Engineer: The target is a ComF family protein from Bacillaceae: MKNRSIYQYNEGMKMILNQFKFRGDYELYKAFEAEMRKVFIRDFTKIDLISFIPLSDERLYERGFNQAEVLAQLITSNAVPLLVKKEESKQSKKNRQERISTENPFILLPHIHLQDNHILLIDDIYTTGTTIRHAAQLLLQEGAKQVSSLTLIRS

The starting design is an 85-residue minibinder: PSARYLRLREKAMVGFAAALIKYEQEHDPSVEFMEFADAELEIFRAETAEKVKNMSEEEGLALIEEKVAEFENYFDELAEELAKQ

Predicted structure:
Amino acid sequence: MKNRSIYQYNEGMKMILNQFKFRGDYELYKAFEAEMRKVFIRDFTKIDLISFIPLSDERLYERGFNQAEVLAQLITSNAVPLLVKKEESKQSKKNRQERISTENPFILLPHIHLQDNHILLIDDIYTTGTTIRHAAQLLLQEGAKQVSSLTLIRS
Amino acid sequence: PSARYLRLREKAMVGFAAALIKYEQEHDPSVEFMEFADAELEIFRAETAEKVKNMSEEEGLALIEEKVAEFENYFDELAEELAKQ
């Protein structure tokens, strides 16, 4: 699994990204287009399918857009949704600080064909890689040949 | 608002944001610098959006290029001011 990020996390980039998210103005993400495309072309070959990490329905309603999807659209007009994120229960939200769930938070969308595809997953922030690994696990189980990732910021 | 105005407003916002991102990556400036620069970005964005309302696309794109260059010059001025402290 090949994982690449455009920027290192620092307070300046955190501030910029938070302002983009706070404003709700997804067109600001076009400011990352040149660097996203540069790294994509340089570091990834033979990608068959570009997809993105989903938000839960609750988070999508609150924010109005999925930043990972917007980032994917900067490098392709044909980004494909493959996963949905499970909603958190009220009990899970209350207990989040106390423990970390190891359950995979994603579900595959129905009627997808992944056989022998090399899939690139887009997300905004890479930290421990748990999000990417959970998503990749499902895709590999469904016949993907390889899963790689490209994220905006590595923390 | 017209499609032309919306395209110009978007181009300006993207231009100012890209300039700030480039500077941040090249210089890794202080948090204080970034707070002032972000506040100034909003001023540049609002001023430019107002001015392009009644411009042709060609005129608006030329103004945006000029305003992005002015914003980049502000980075140097801000860095000099903060260095005096």

How does it sit?

Analyst: Two binder helices lie against a mostly helical site. On the first, Leu20 and Ile21 meet target Ile16, with Ile21 also reaching Tyr7 and Phe32, while Glu10 pairs with target Lys30. On the second, Met34 rests on target Gly12, Met15 and Ile16, and Asp38 and Glu42 form salt bridges with target Arg23. All structures and binding outcomes here are computed, not measured.

Engineer: What does I21F do in the binder's first helix?

Analyst: It is far inferior by the score. Isoleucine fits against target Tyr7, Ile16 and Phe32, whereas the variant cannot be placed reliably. The ring may be too bulky for that hydrophobic patch.

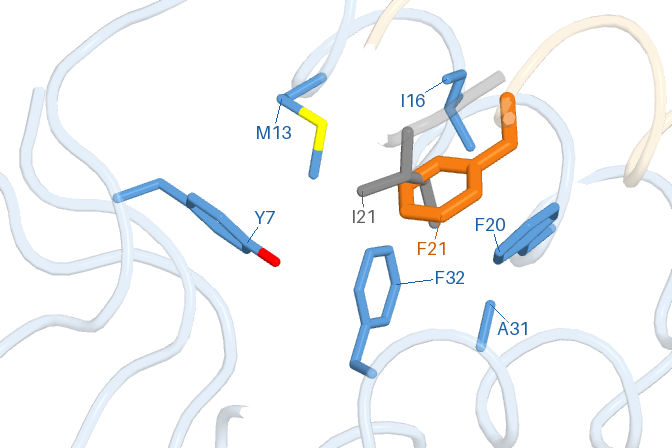
I21F, with the old side chain gray, the new one orange, and target residues including Tyr7, Ile16 and Phe32 blue. Dashes in these pictures mark polar contacts in a single prediction; only those that persist from model to model count as bonds in the text.

Engineer: And Q25M, a turn along?

Analyst: It underperforms the start in silico. Glutamine lies against target Tyr7 and Met13; with methionine, the binding mode is uncertain. The polar amide may matter.

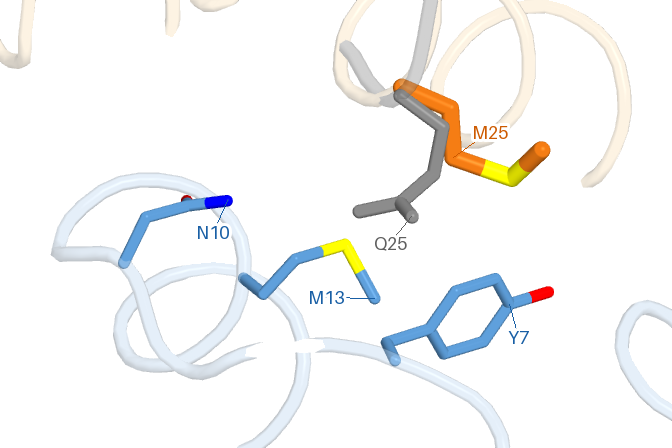
Q25M beside target Tyr7, Asn10 and Met13.

Engineer: What about D38A, in the second helix?

Analyst: The score is about level. The salt bridge to target Arg23 goes and alanine only grazes Gln19, suggesting that this bridge adds little overall. The change is not kept.

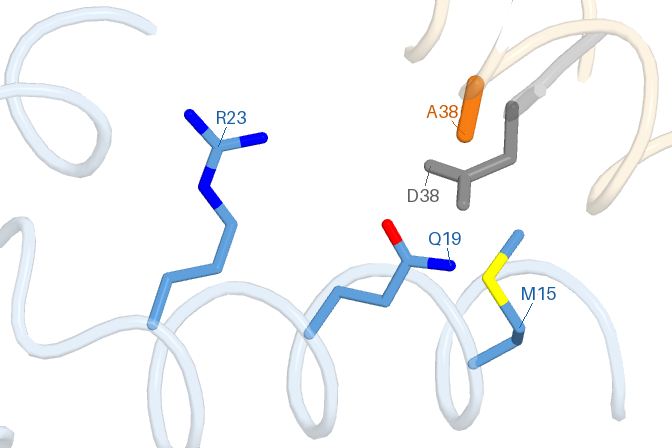
D38A near target Met15, Gln19 and Arg23.

Engineer: How does I21V fare?

Analyst: It roughly ties with the start, which stays in place. Valine retains target Tyr7, Ile16 and Phe32 and adds Met13, so a smaller branched side chain seems tolerable.

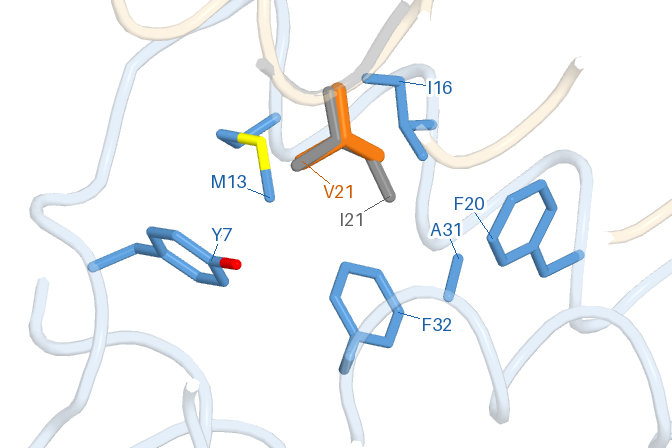
I21V among target Tyr7, Met13, Ile16 and Phe32.

Engineer: And E10L with E42R, one on each helix?

Analyst: That variant is far less likely to bind, by the model, and has no dependable placement. It removes the acids paired with target Lys30 and Arg23, and the new arginine could repel Arg23. Neither change can be blamed alone.

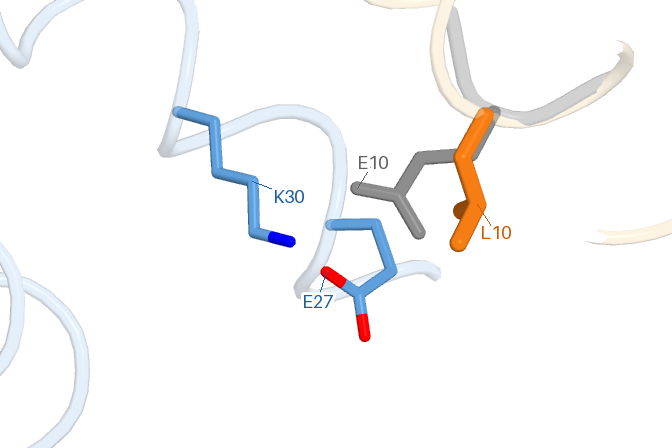
E10L overlaid on the earlier pose, near target Glu27 and Lys30.

Engineer: What comes of V31R, in the second helix?

Analyst: The score hardly moves, and valine stays. Valine skims target Glu11 and arginine skims Met15, so neither is much engaged.

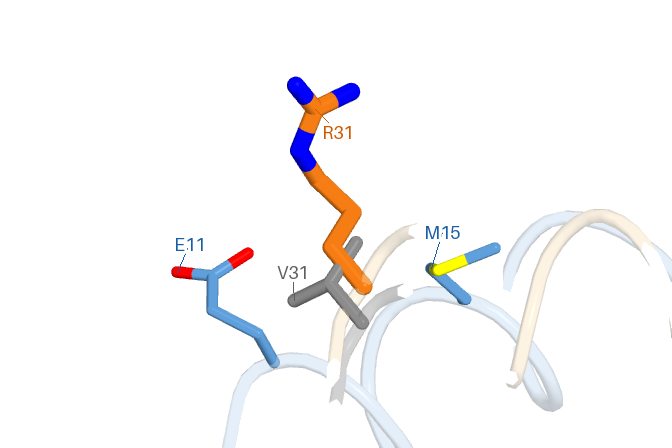
V31R with target Glu11 and Met15.

Engineer: And E24S, in the first helix?

Analyst: It outperforms the start in silico and becomes the best design so far. Glutamate hydrogen-bonds to target Asn10 but lies against Gly12, Met13 and Ile16. Serine gives up that packing, keeps an Asn10 bond and adds one involving backbone. Binder Gln25 also gains a hydrogen bond to the backbone of target Gln8. Removing a charge from nonpolar surroundings plausibly helps.

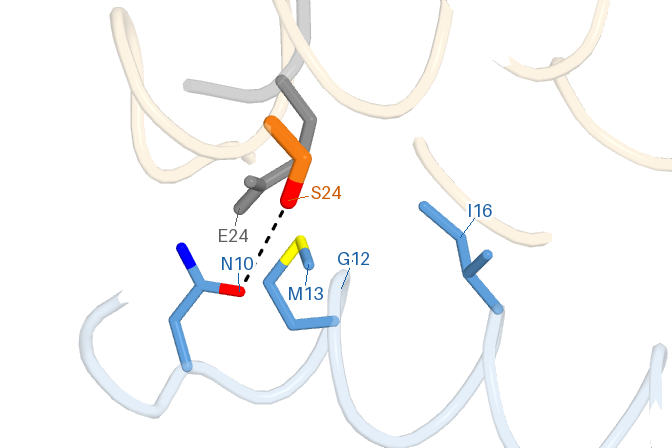
E24S beside target Asn10, Gly12, Met13 and Ile16.

Engineer: On that design, what do Q25M and E35K do?

Analyst: Together they are inferior by the score. Methionine still meets target Tyr7 and Met13 but cannot make the Gln8 bond, and binder Ile21 loses target Tyr7. Second-helix position 35 touches target Met15 either way. The earlier Q25M trial makes methionine the likelier cause.

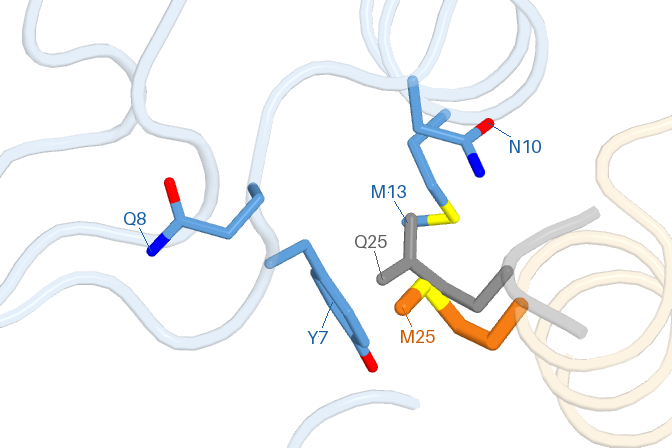
Q25M near target Tyr7, Gln8, Asn10 and Met13.

Engineer: How about A17G with Q25H, both in the first helix?

Analyst: The pair underperforms in silico. Alanine rests on target Phe20, while glycine merely brushes Ala31 and may loosen the helix. Histidine keeps target Tyr7 but loses Met13 and the Gln8 bond. Binder Ile21 also loses target Ile16, and new contacts from binder Ser24 and Asp28 apparently do not compensate.

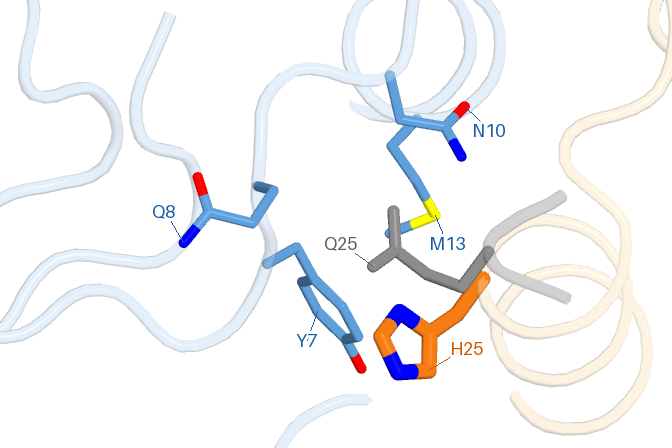
Q25H with target Tyr7, Gln8, Asn10 and Met13.

Engineer: And Q25F alone?

Analyst: Binding is less likely, by the model. The ring touches target Tyr7 but forfeits Met13 and the Gln8 bond, while binder Ala17 parts from target Phe20. Aromatic contact seems a poor substitute for the amide.

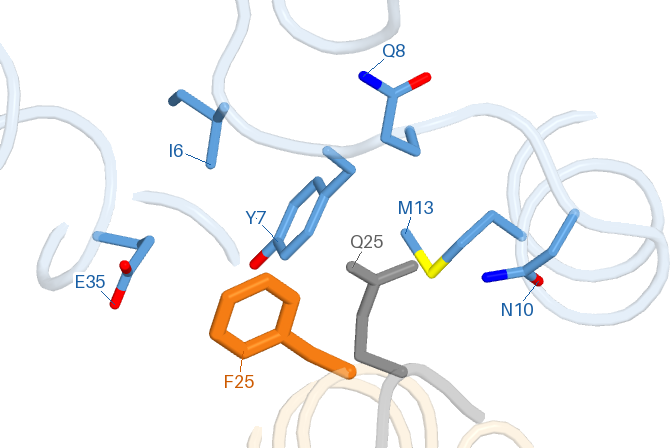
Q25F among target residues including Tyr7, Gln8 and Met13.

Engineer: What about D28Q, in the binder's loop?

Analyst: By the score, it is inferior to the best design so far. Both side chains only graze target Asn10, so the contacts do not explain the drop.

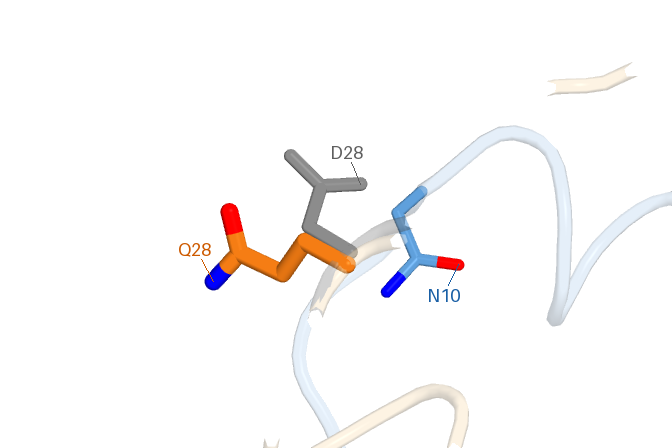
D28Q beside target Asn10.

Engineer: What happens with A17Y and S24V?

Analyst: The combination is superior by the score, and both changes carry forward. Tyrosine keeps target Phe20, extends to Asp25, Glu27 and Leu28, and hydrogen-bonds to Asp25. Valine retains the backbone bond with target Asn10 and covers Gly12, Met13 and Ile16 without bringing a charge. Binder Val31 gains target Met15, though binder Glu10 loses its bridge to Lys30. Fuller packing may explain the gain, but neither change is isolated.

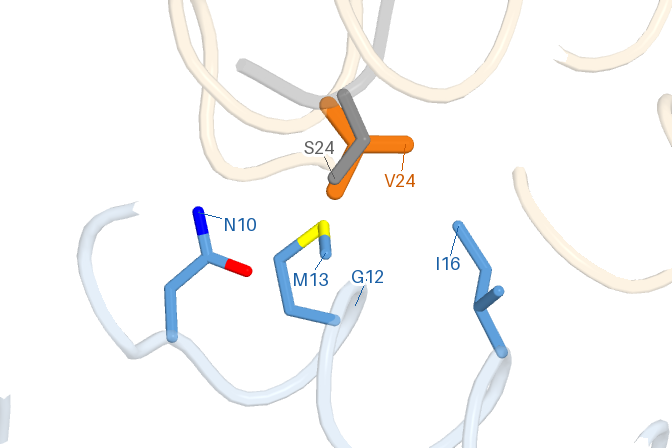
S24V near target Asn10, Gly12, Met13 and Ile16.

Engineer: And E10Y with I21D?

Analyst: They underperform by a wide margin in silico, leaving no trustworthy pose. Binder Glu10 has only glancing contacts at this stage, while Ile21 sits against target Tyr7, Met13 and Phe32. Burying aspartate there is the likelier problem, although the tyrosine may contribute.

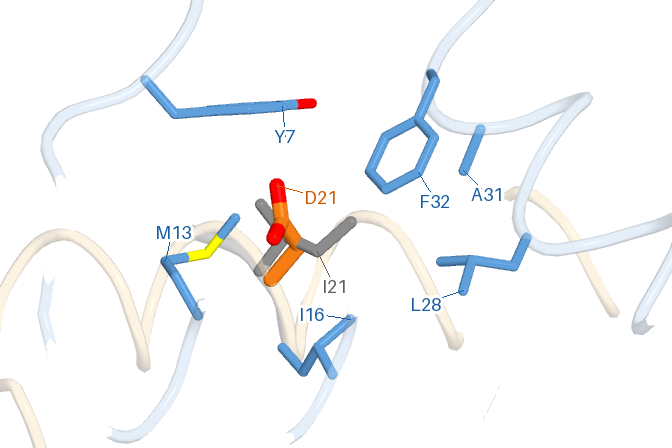
I21D overlaid on the earlier pose, among target Tyr7, Met13, Ile16 and Phe32.

Engineer: How does D38L fare?

Analyst: It is far more likely to bind, by the model, and becomes the best design so far. Aspartate bonds with target Gln19 and Arg23; leucine instead leans on Met15. Binder Tyr17 switches its hydrogen bond from target Asp25 to Gln19, and binder Met13 moves from target Glu27 to Leu28. Since alanine is neutral here, albeit in the starting design, added hydrophobic bulk probably matters more than removing the charge.

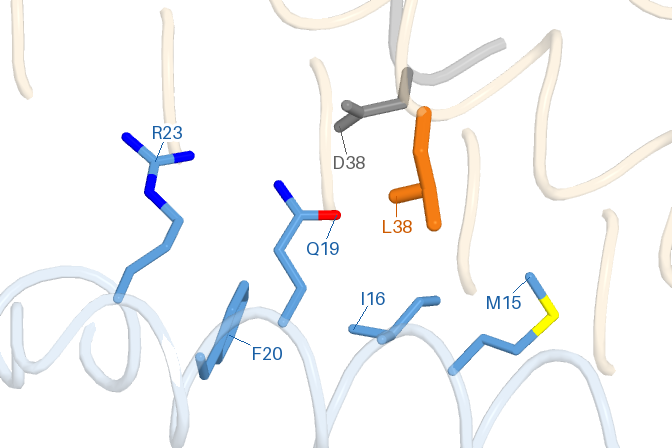
D38L beside target Met15, Gln19 and Arg23.

Engineer: What does Y17L do?

Analyst: It is inferior by the score, so tyrosine stays. Leucine holds target Phe20 and Ala31 and adds Leu28, but cannot hydrogen-bond to Gln19. The hydroxyl, the ring or both appear useful.

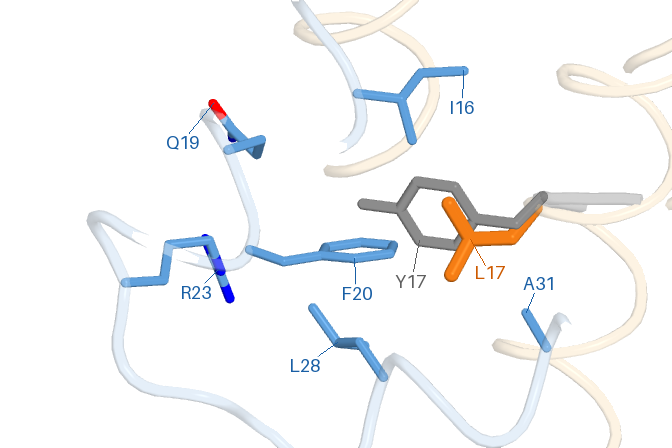
Y17L among target Gln19, Phe20, Leu28 and Ala31.

Engineer: And D28T with L38Y?

Analyst: In silico, this variant greatly underperforms. Threonine touches target Asn10, as aspartate does, while the new tyrosine leaves target Met15 for Gln19. Binder Tyr17 loses target Gln19 and Phe20 and turns back to Asp25. The larger residue at 38 may displace it, though the loop change could also cost something.

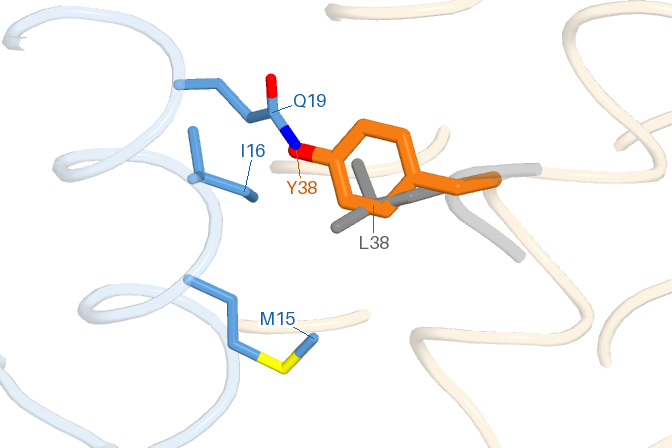
L38Y near target Met15, Ile16 and Gln19.

Engineer: Which design ranks highest overall?

Analyst: The one carrying A17Y, E24V and D38L relative to the start. It is far superior to the start by the score, with a confidently predicted interface: PSARYLRLREKAMVGFYAALIKYVQEHDPSVEFMEFALAELEIFRAETAEKVKNMSEEEGLALIEEKVAEFENYFDELAEELAKQ

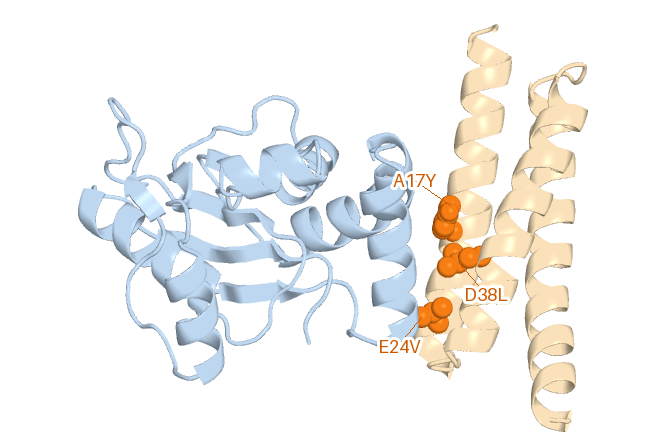
The final complex, with the target pale blue, the binder pale orange and side chains that differ from the start as orange spheres.

Engineer: What does this target want from a binder?

Analyst: The predictions favor hydrophobic coverage edged with hydrogen bonds. Binder position 21 suits isoleucine or valine against target Tyr7, Met13 and Phe32. Position 24 suits a small uncharged residue beside target Asn10, and position 38 suits leucine, joining binder Val31 and Met34 on target Met15. Tyrosine at 17 combines packing on target Phe20 with a bond to Gln19, while glutamine at 25 reaches the backbone of target Gln8.

They disfavor phenylalanine at binder position 21, nonpolar replacements for Gln25, leucine at 17 and glutamine at 28. On the less certain evidence of paired changes, they also argue against aspartate at 21, tyrosine at 38, and replacing both acids that face target Lys30 and Arg23.